Engineer: The target is a cyclophilin-like fold protein from Furfurilactobacillus.

Target sequence: MLIMLSDTLTGSANQQSSNSNIVVQIGRQRFKATLNDSVAARNLQRKLPMSVKFCNSPGFEEKIADLKQPLRISGMTAGGNPDVGSIAYWSPDQRLVFYWGNVGYYQGIHIIGHFDGNKFRKTVQHLGPKQTVTIRATK

Starting nanobody, numbered sequentially: EVQLVESGGGVVQPGGSLRLSCVASRITVSGTIMAWYRQTPGNQRDWLATIKIDGSTKYADSVKGRFTVSRDNAKNTVYLQMNSLRPEDTALYYCRDYMGKYWGQGTLVTVSS

Analyst: Every structure and binding effect here is a computed estimate, not a measurement.

Engineer: Binder A35, in CDR1, rests against target F60. True or false: A35P weakens predicted binding.

Analyst: False; it looks about the same, so alanine stays. Proline keeps the F60 contact, while new nonpolar contacts elsewhere may offset the loss of two hydrogen bonds and a salt bridge.

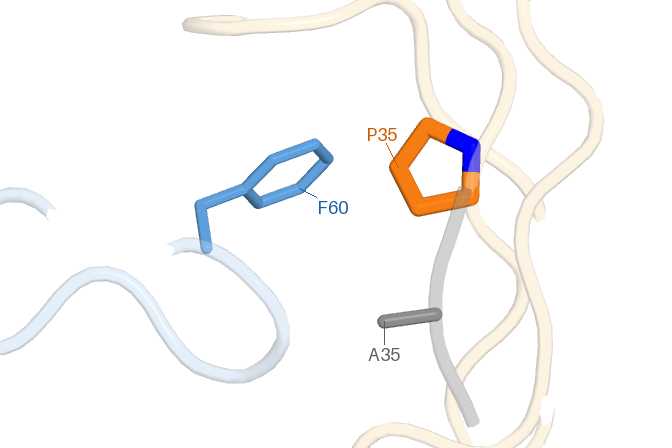
A35P beside F60, with the old side chain gray, the new one orange and target residues blue. Each close-up shows one of several predicted models, with close polar atoms joined by dashes; only those that persist from model to model count as bonds in the text.

Engineer: G100, in CDR3, grazes target R95. My colleague thinks G100Q binds more poorly. Is that so?

Analyst: The prediction agrees, and the mutant has no reliable placement. The loop may need glycine's flexibility.

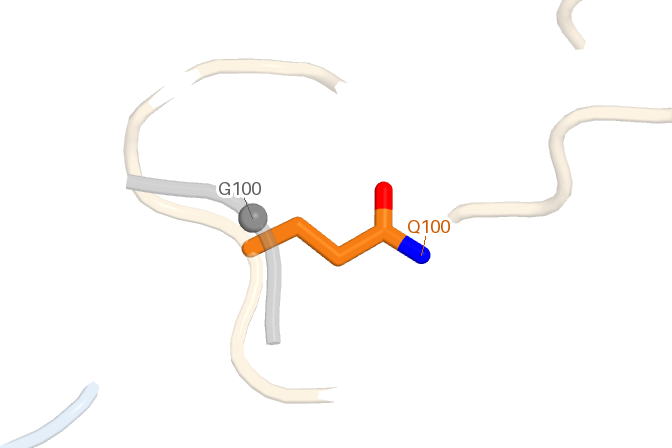
G100Q, with no target residue close enough to draw.

Engineer: I53, in CDR2, leans on target Y106. After I53V, is binding more or less avid?

Analyst: Apparently neither in the model, so isoleucine stays. The shorter valine makes no steady contact, and binder T32 loses its hydrogen bond to Y106, suggesting these contacts matter little.

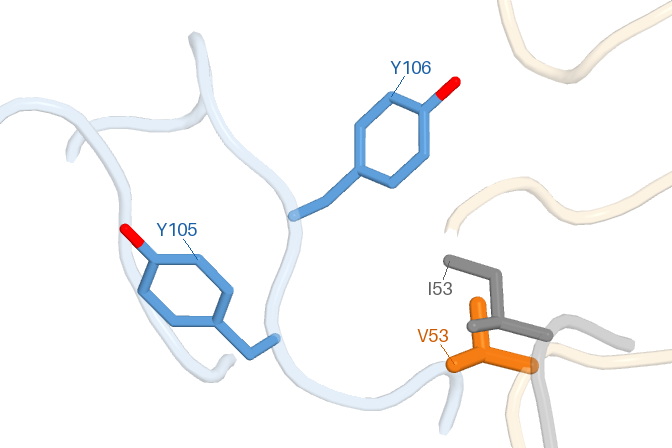
I53V near target Y105 and Y106.

Engineer: Y98, in CDR3, touches target F60, E62, V103 and Y106 and hydrogen-bonds to target Y99. Predict the consequence of Y98N.

Analyst: Probably stronger engagement, making this the incumbent, our best so far. Asparagine still touches F60 and Y106 and now hydrogen-bonds to E62 and Y106. A compact amide seems to suit these polar groups better than a bulky ring.

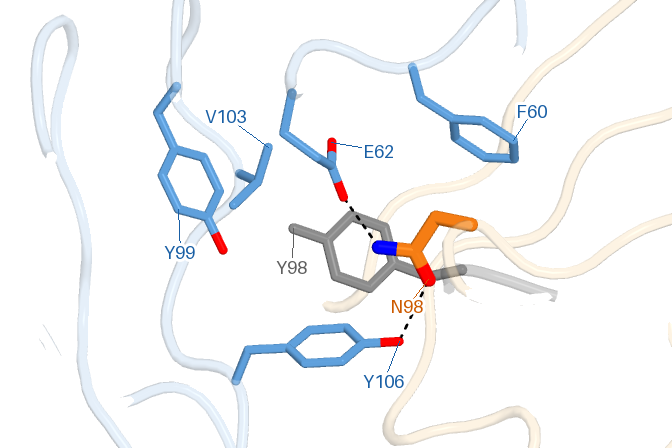
Y98N among target F60, E62, Y99, V103 and Y106.

Engineer: Back to A35, against target F60. True or false: A35M binds less well than the incumbent.

Analyst: True, far less well by prediction, with no convincing pose. Methionine is probably too long for the space beside F60.

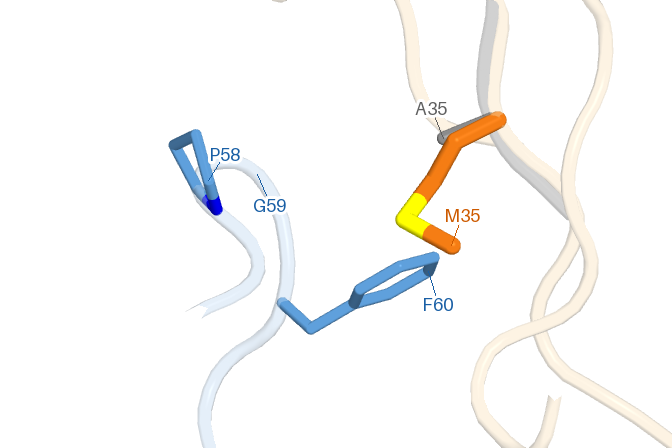
A35M laid onto the earlier design's pose, near target P58, G59 and F60.

Engineer: N98 touches target F60 and hydrogen-bonds to E62 and Y106. Is my colleague right that N98W binds more poorly?

Analyst: Yes, much more poorly in the model, which cannot dock it confidently. Tryptophan likely crowds the site and cannot reproduce the amide's hydrogen bonds.

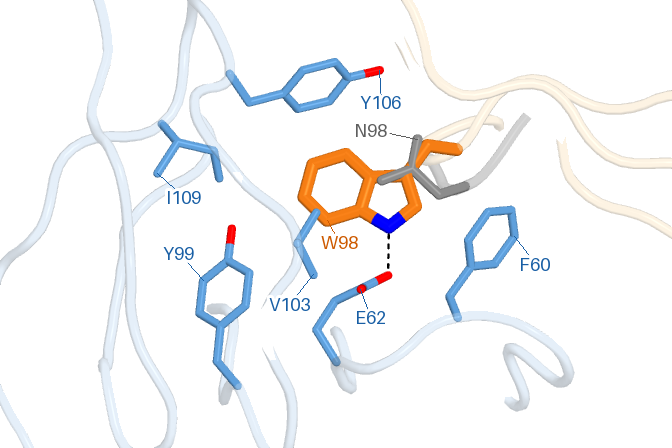
N98W among target F60, E62, Y99, V103, Y106 and I109.

Engineer: T50, in CDR2, touches target F60 and hydrogen-bonds to the G59 backbone. Does T50L bind more or less avidly?

Analyst: Less avidly, the prediction suggests. Leucine keeps the F60 contact but has no hydroxyl for G59, and binder Y37 loses its hydrogen bond to target P58's backbone. New CDR3 contacts with target D93 and R95 apparently don't compensate.

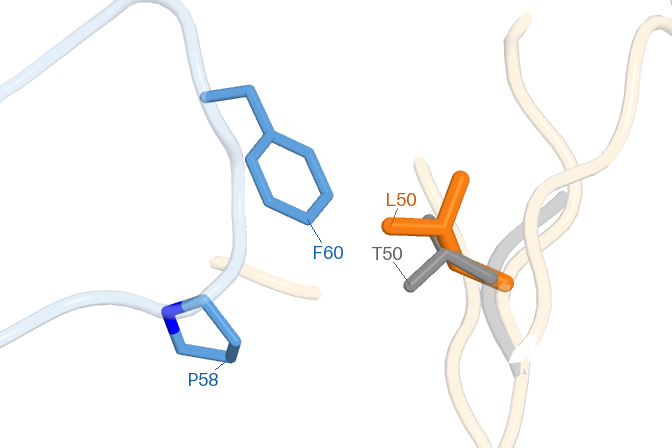
T50L near target P58 and F60, with the old binder laid onto the new pose.

Engineer: K52, in CDR2, forms a salt bridge with target E61 and a hydrogen bond to the N102 backbone. What should K52T do?

Analyst: Probably weaken engagement greatly; no dependable pose emerges. Threonine is uncharged and likely too short for either partner.

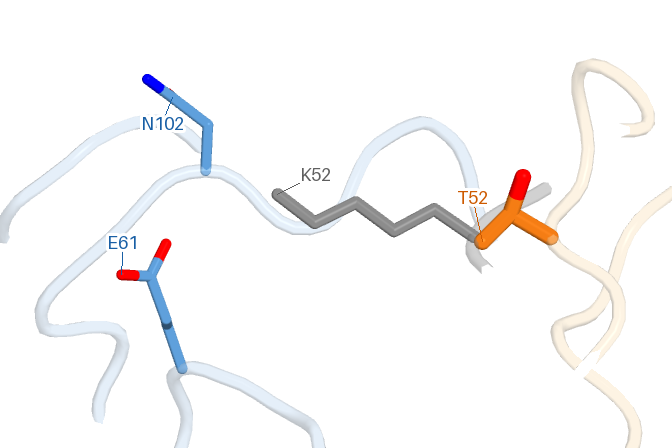
K52T near target E61 and N102.

Engineer: True or false: A35S, at the alanine against target F60, weakens binding.

Analyst: True, it is predicted to be far weaker, and its placement is uncertain. Serine is small, so bulk alone cannot explain this position. Burying a hydroxyl against the phenyl ring may be costly, whereas nonpolar proline is tolerated.

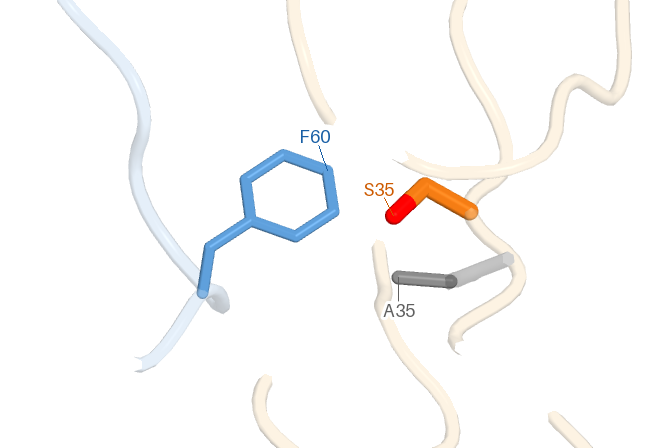
A35S beside target F60.

Engineer: D97, in CDR3, only brushes target F60. My colleague expects D97W to bind more poorly. Do you?

Analyst: No, it is predicted to bind much more strongly and becomes the incumbent. The tryptophan lies against target W90, while binder R96 gains contact with F60 and binder M99 trades target I64 for target V97. Replacing a charge with a large ring probably suits these aromatic surroundings.

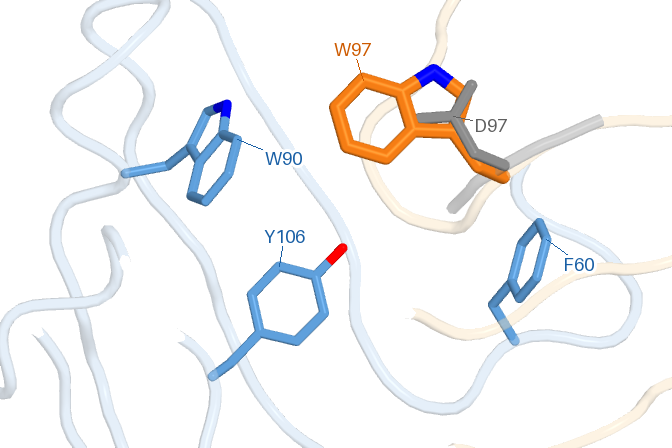
D97W with target F60, W90 and Y106.

Engineer: K58, in CDR2, also forms a salt bridge with target E61. Is K58D more or less avid?

Analyst: Less avid, according to the model. Aspartate holds no steady contact, plausibly because like charges now replace an attractive pair.

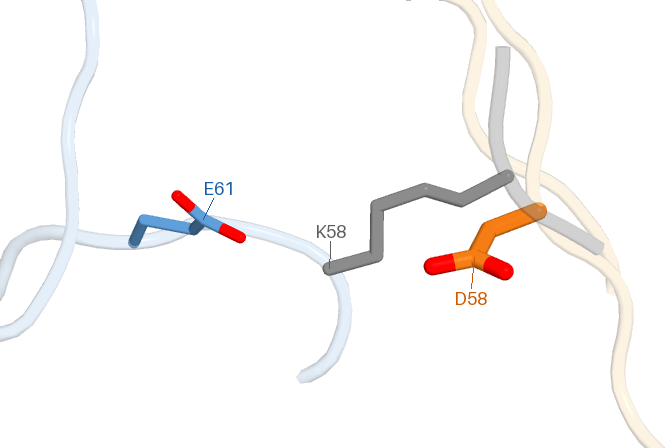
K58D near target E61.

Engineer: R96, in CDR3, lies against target F60. Predict the effect of R96I.

Analyst: Probably far weaker engagement. Isoleucine still touches F60, but binder N98 loses its hydrogen bond to target E62 and binder Y37 its packing against P58, despite new contacts at target G104 and Y106. The branched side chain may shift how the loop sits.

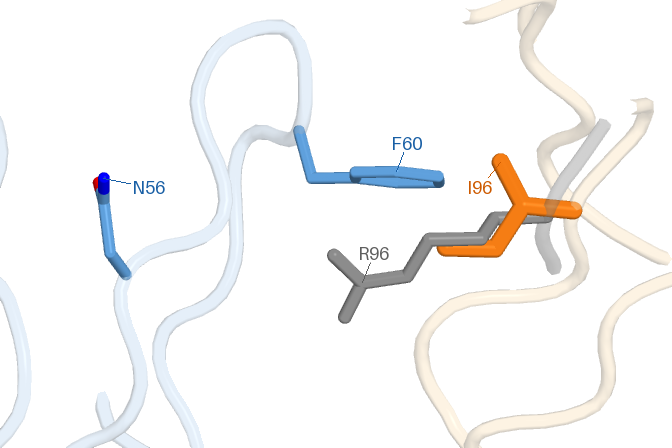
R96I near target N56 and F60.

Engineer: M34, in CDR1, has only glancing contact with target F60. True or false: M34V binds less well than the incumbent.

Analyst: False; predicted binding improves, and this mutant takes over. Valine also just skims F60, and binder R96 and K101 actually lose contacts, so the contacts don't explain the gain.

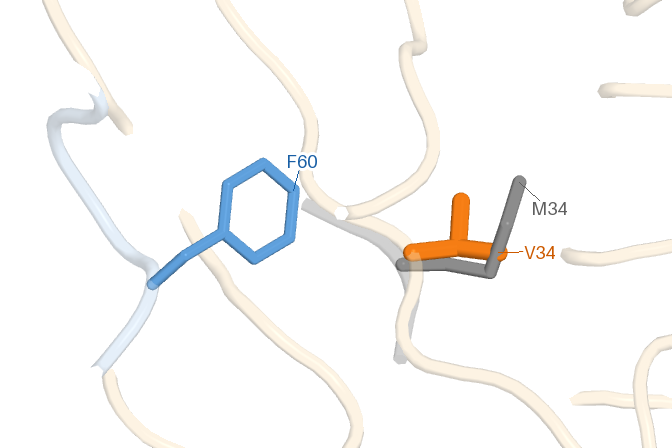
M34V near target F60.

Engineer: I33, in CDR1, nestles against target F60 and V103. My colleague suspects I33A binds more poorly. Your opinion?

Analyst: The model sides with your colleague. Alanine reaches F60 but not V103, and binder N98 loses its packing against target Y106, although W97 gains some. The smaller side chain probably leaves this hydrophobic patch underfilled.

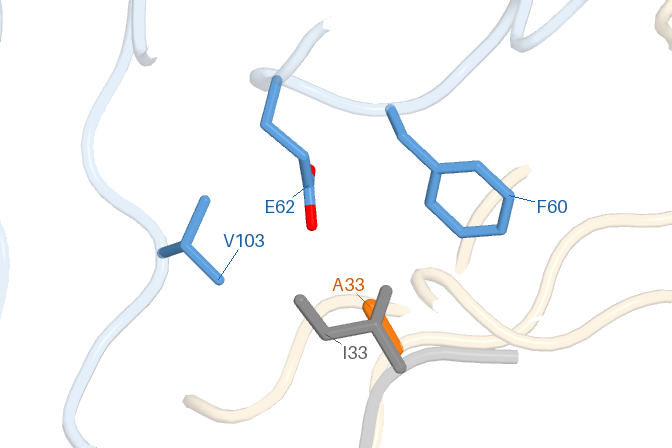
I33A with target F60, E62 and V103.

Engineer: With A35Y, replacing the alanine that meets target F60, does avidity rise or fall?

Analyst: It falls sharply in the prediction, leaving no trustworthy pose. Like methionine, tyrosine probably needs more room than exists here.

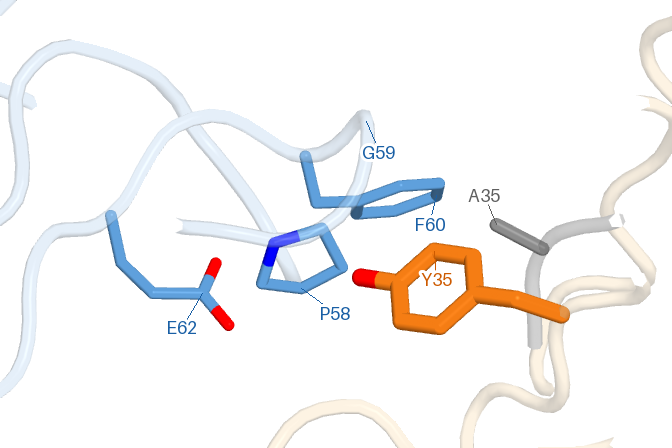
A35Y near target P58, G59, F60 and E62.

Engineer: N98 touches target F60, E62 and Y106, hydrogen-bonding to the latter two. Predict the consequence of N98Y.

Analyst: Probably much weaker engagement. Tyrosine regains target V103 and its hydrogen bond to target Y99, but gives up F60 and both amide hydrogen bonds. Binder M99 also loses target Y106 and I109. Again, a ring here seems a poorer fit than asparagine.

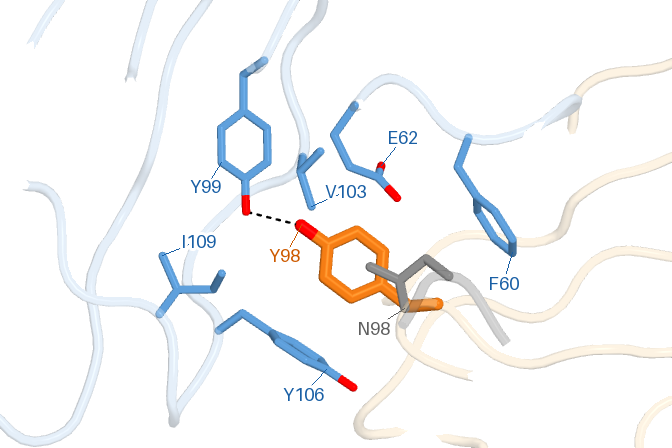
N98Y among target F60, E62, Y99, V103, Y106 and I109.

Engineer: Which design is best overall?

Analyst: The one carrying Y98N, D97W and M34V. It is predicted to bind far better than the start, with a confidently modelled interface.

Final sequence: EVQLVESGGGVVQPGGSLRLSCVASRITVSGTIVAWYRQTPGNQRDWLATIKIDGSTKYADSVKGRFTVSRDNAKNTVYLQMNSLRPEDTALYYCRWNMGKYWGQGTLVTVSS

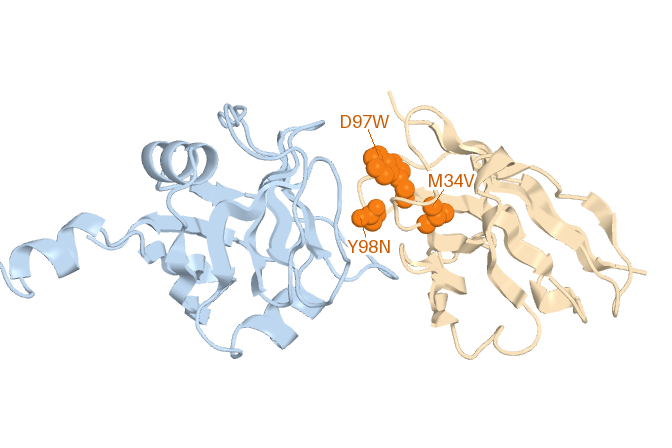
The final complex, target pale blue and binder pale orange, with side chains that differ from the start as orange spheres.

Engineer: What does this target want from a binder?

Analyst: The predictions favor close nonpolar packing around target F60, with I33 reaching on to V103 and a small nonpolar residue at binder position 35. In CDR3, they favor aromatic W97 against target W90 and the compact amide of N98 hydrogen-bonding to target E62 and Y106. Binder M99 adds hydrophobic contact nearby, though no swap tests it.

They also favor positive K52 and K58 facing target E61, and T50's hydroxyl at the G59 backbone. Binder V34, R96 and G100 are preferred to the alternatives tried, perhaps for shaping the loops, while position 53 tolerates shortening to valine.

The swaps to avoid, on these predictions, put bulk or a hydroxyl at binder position 35, put an aromatic ring at 98, trim I33, or remove the positive charges facing E61.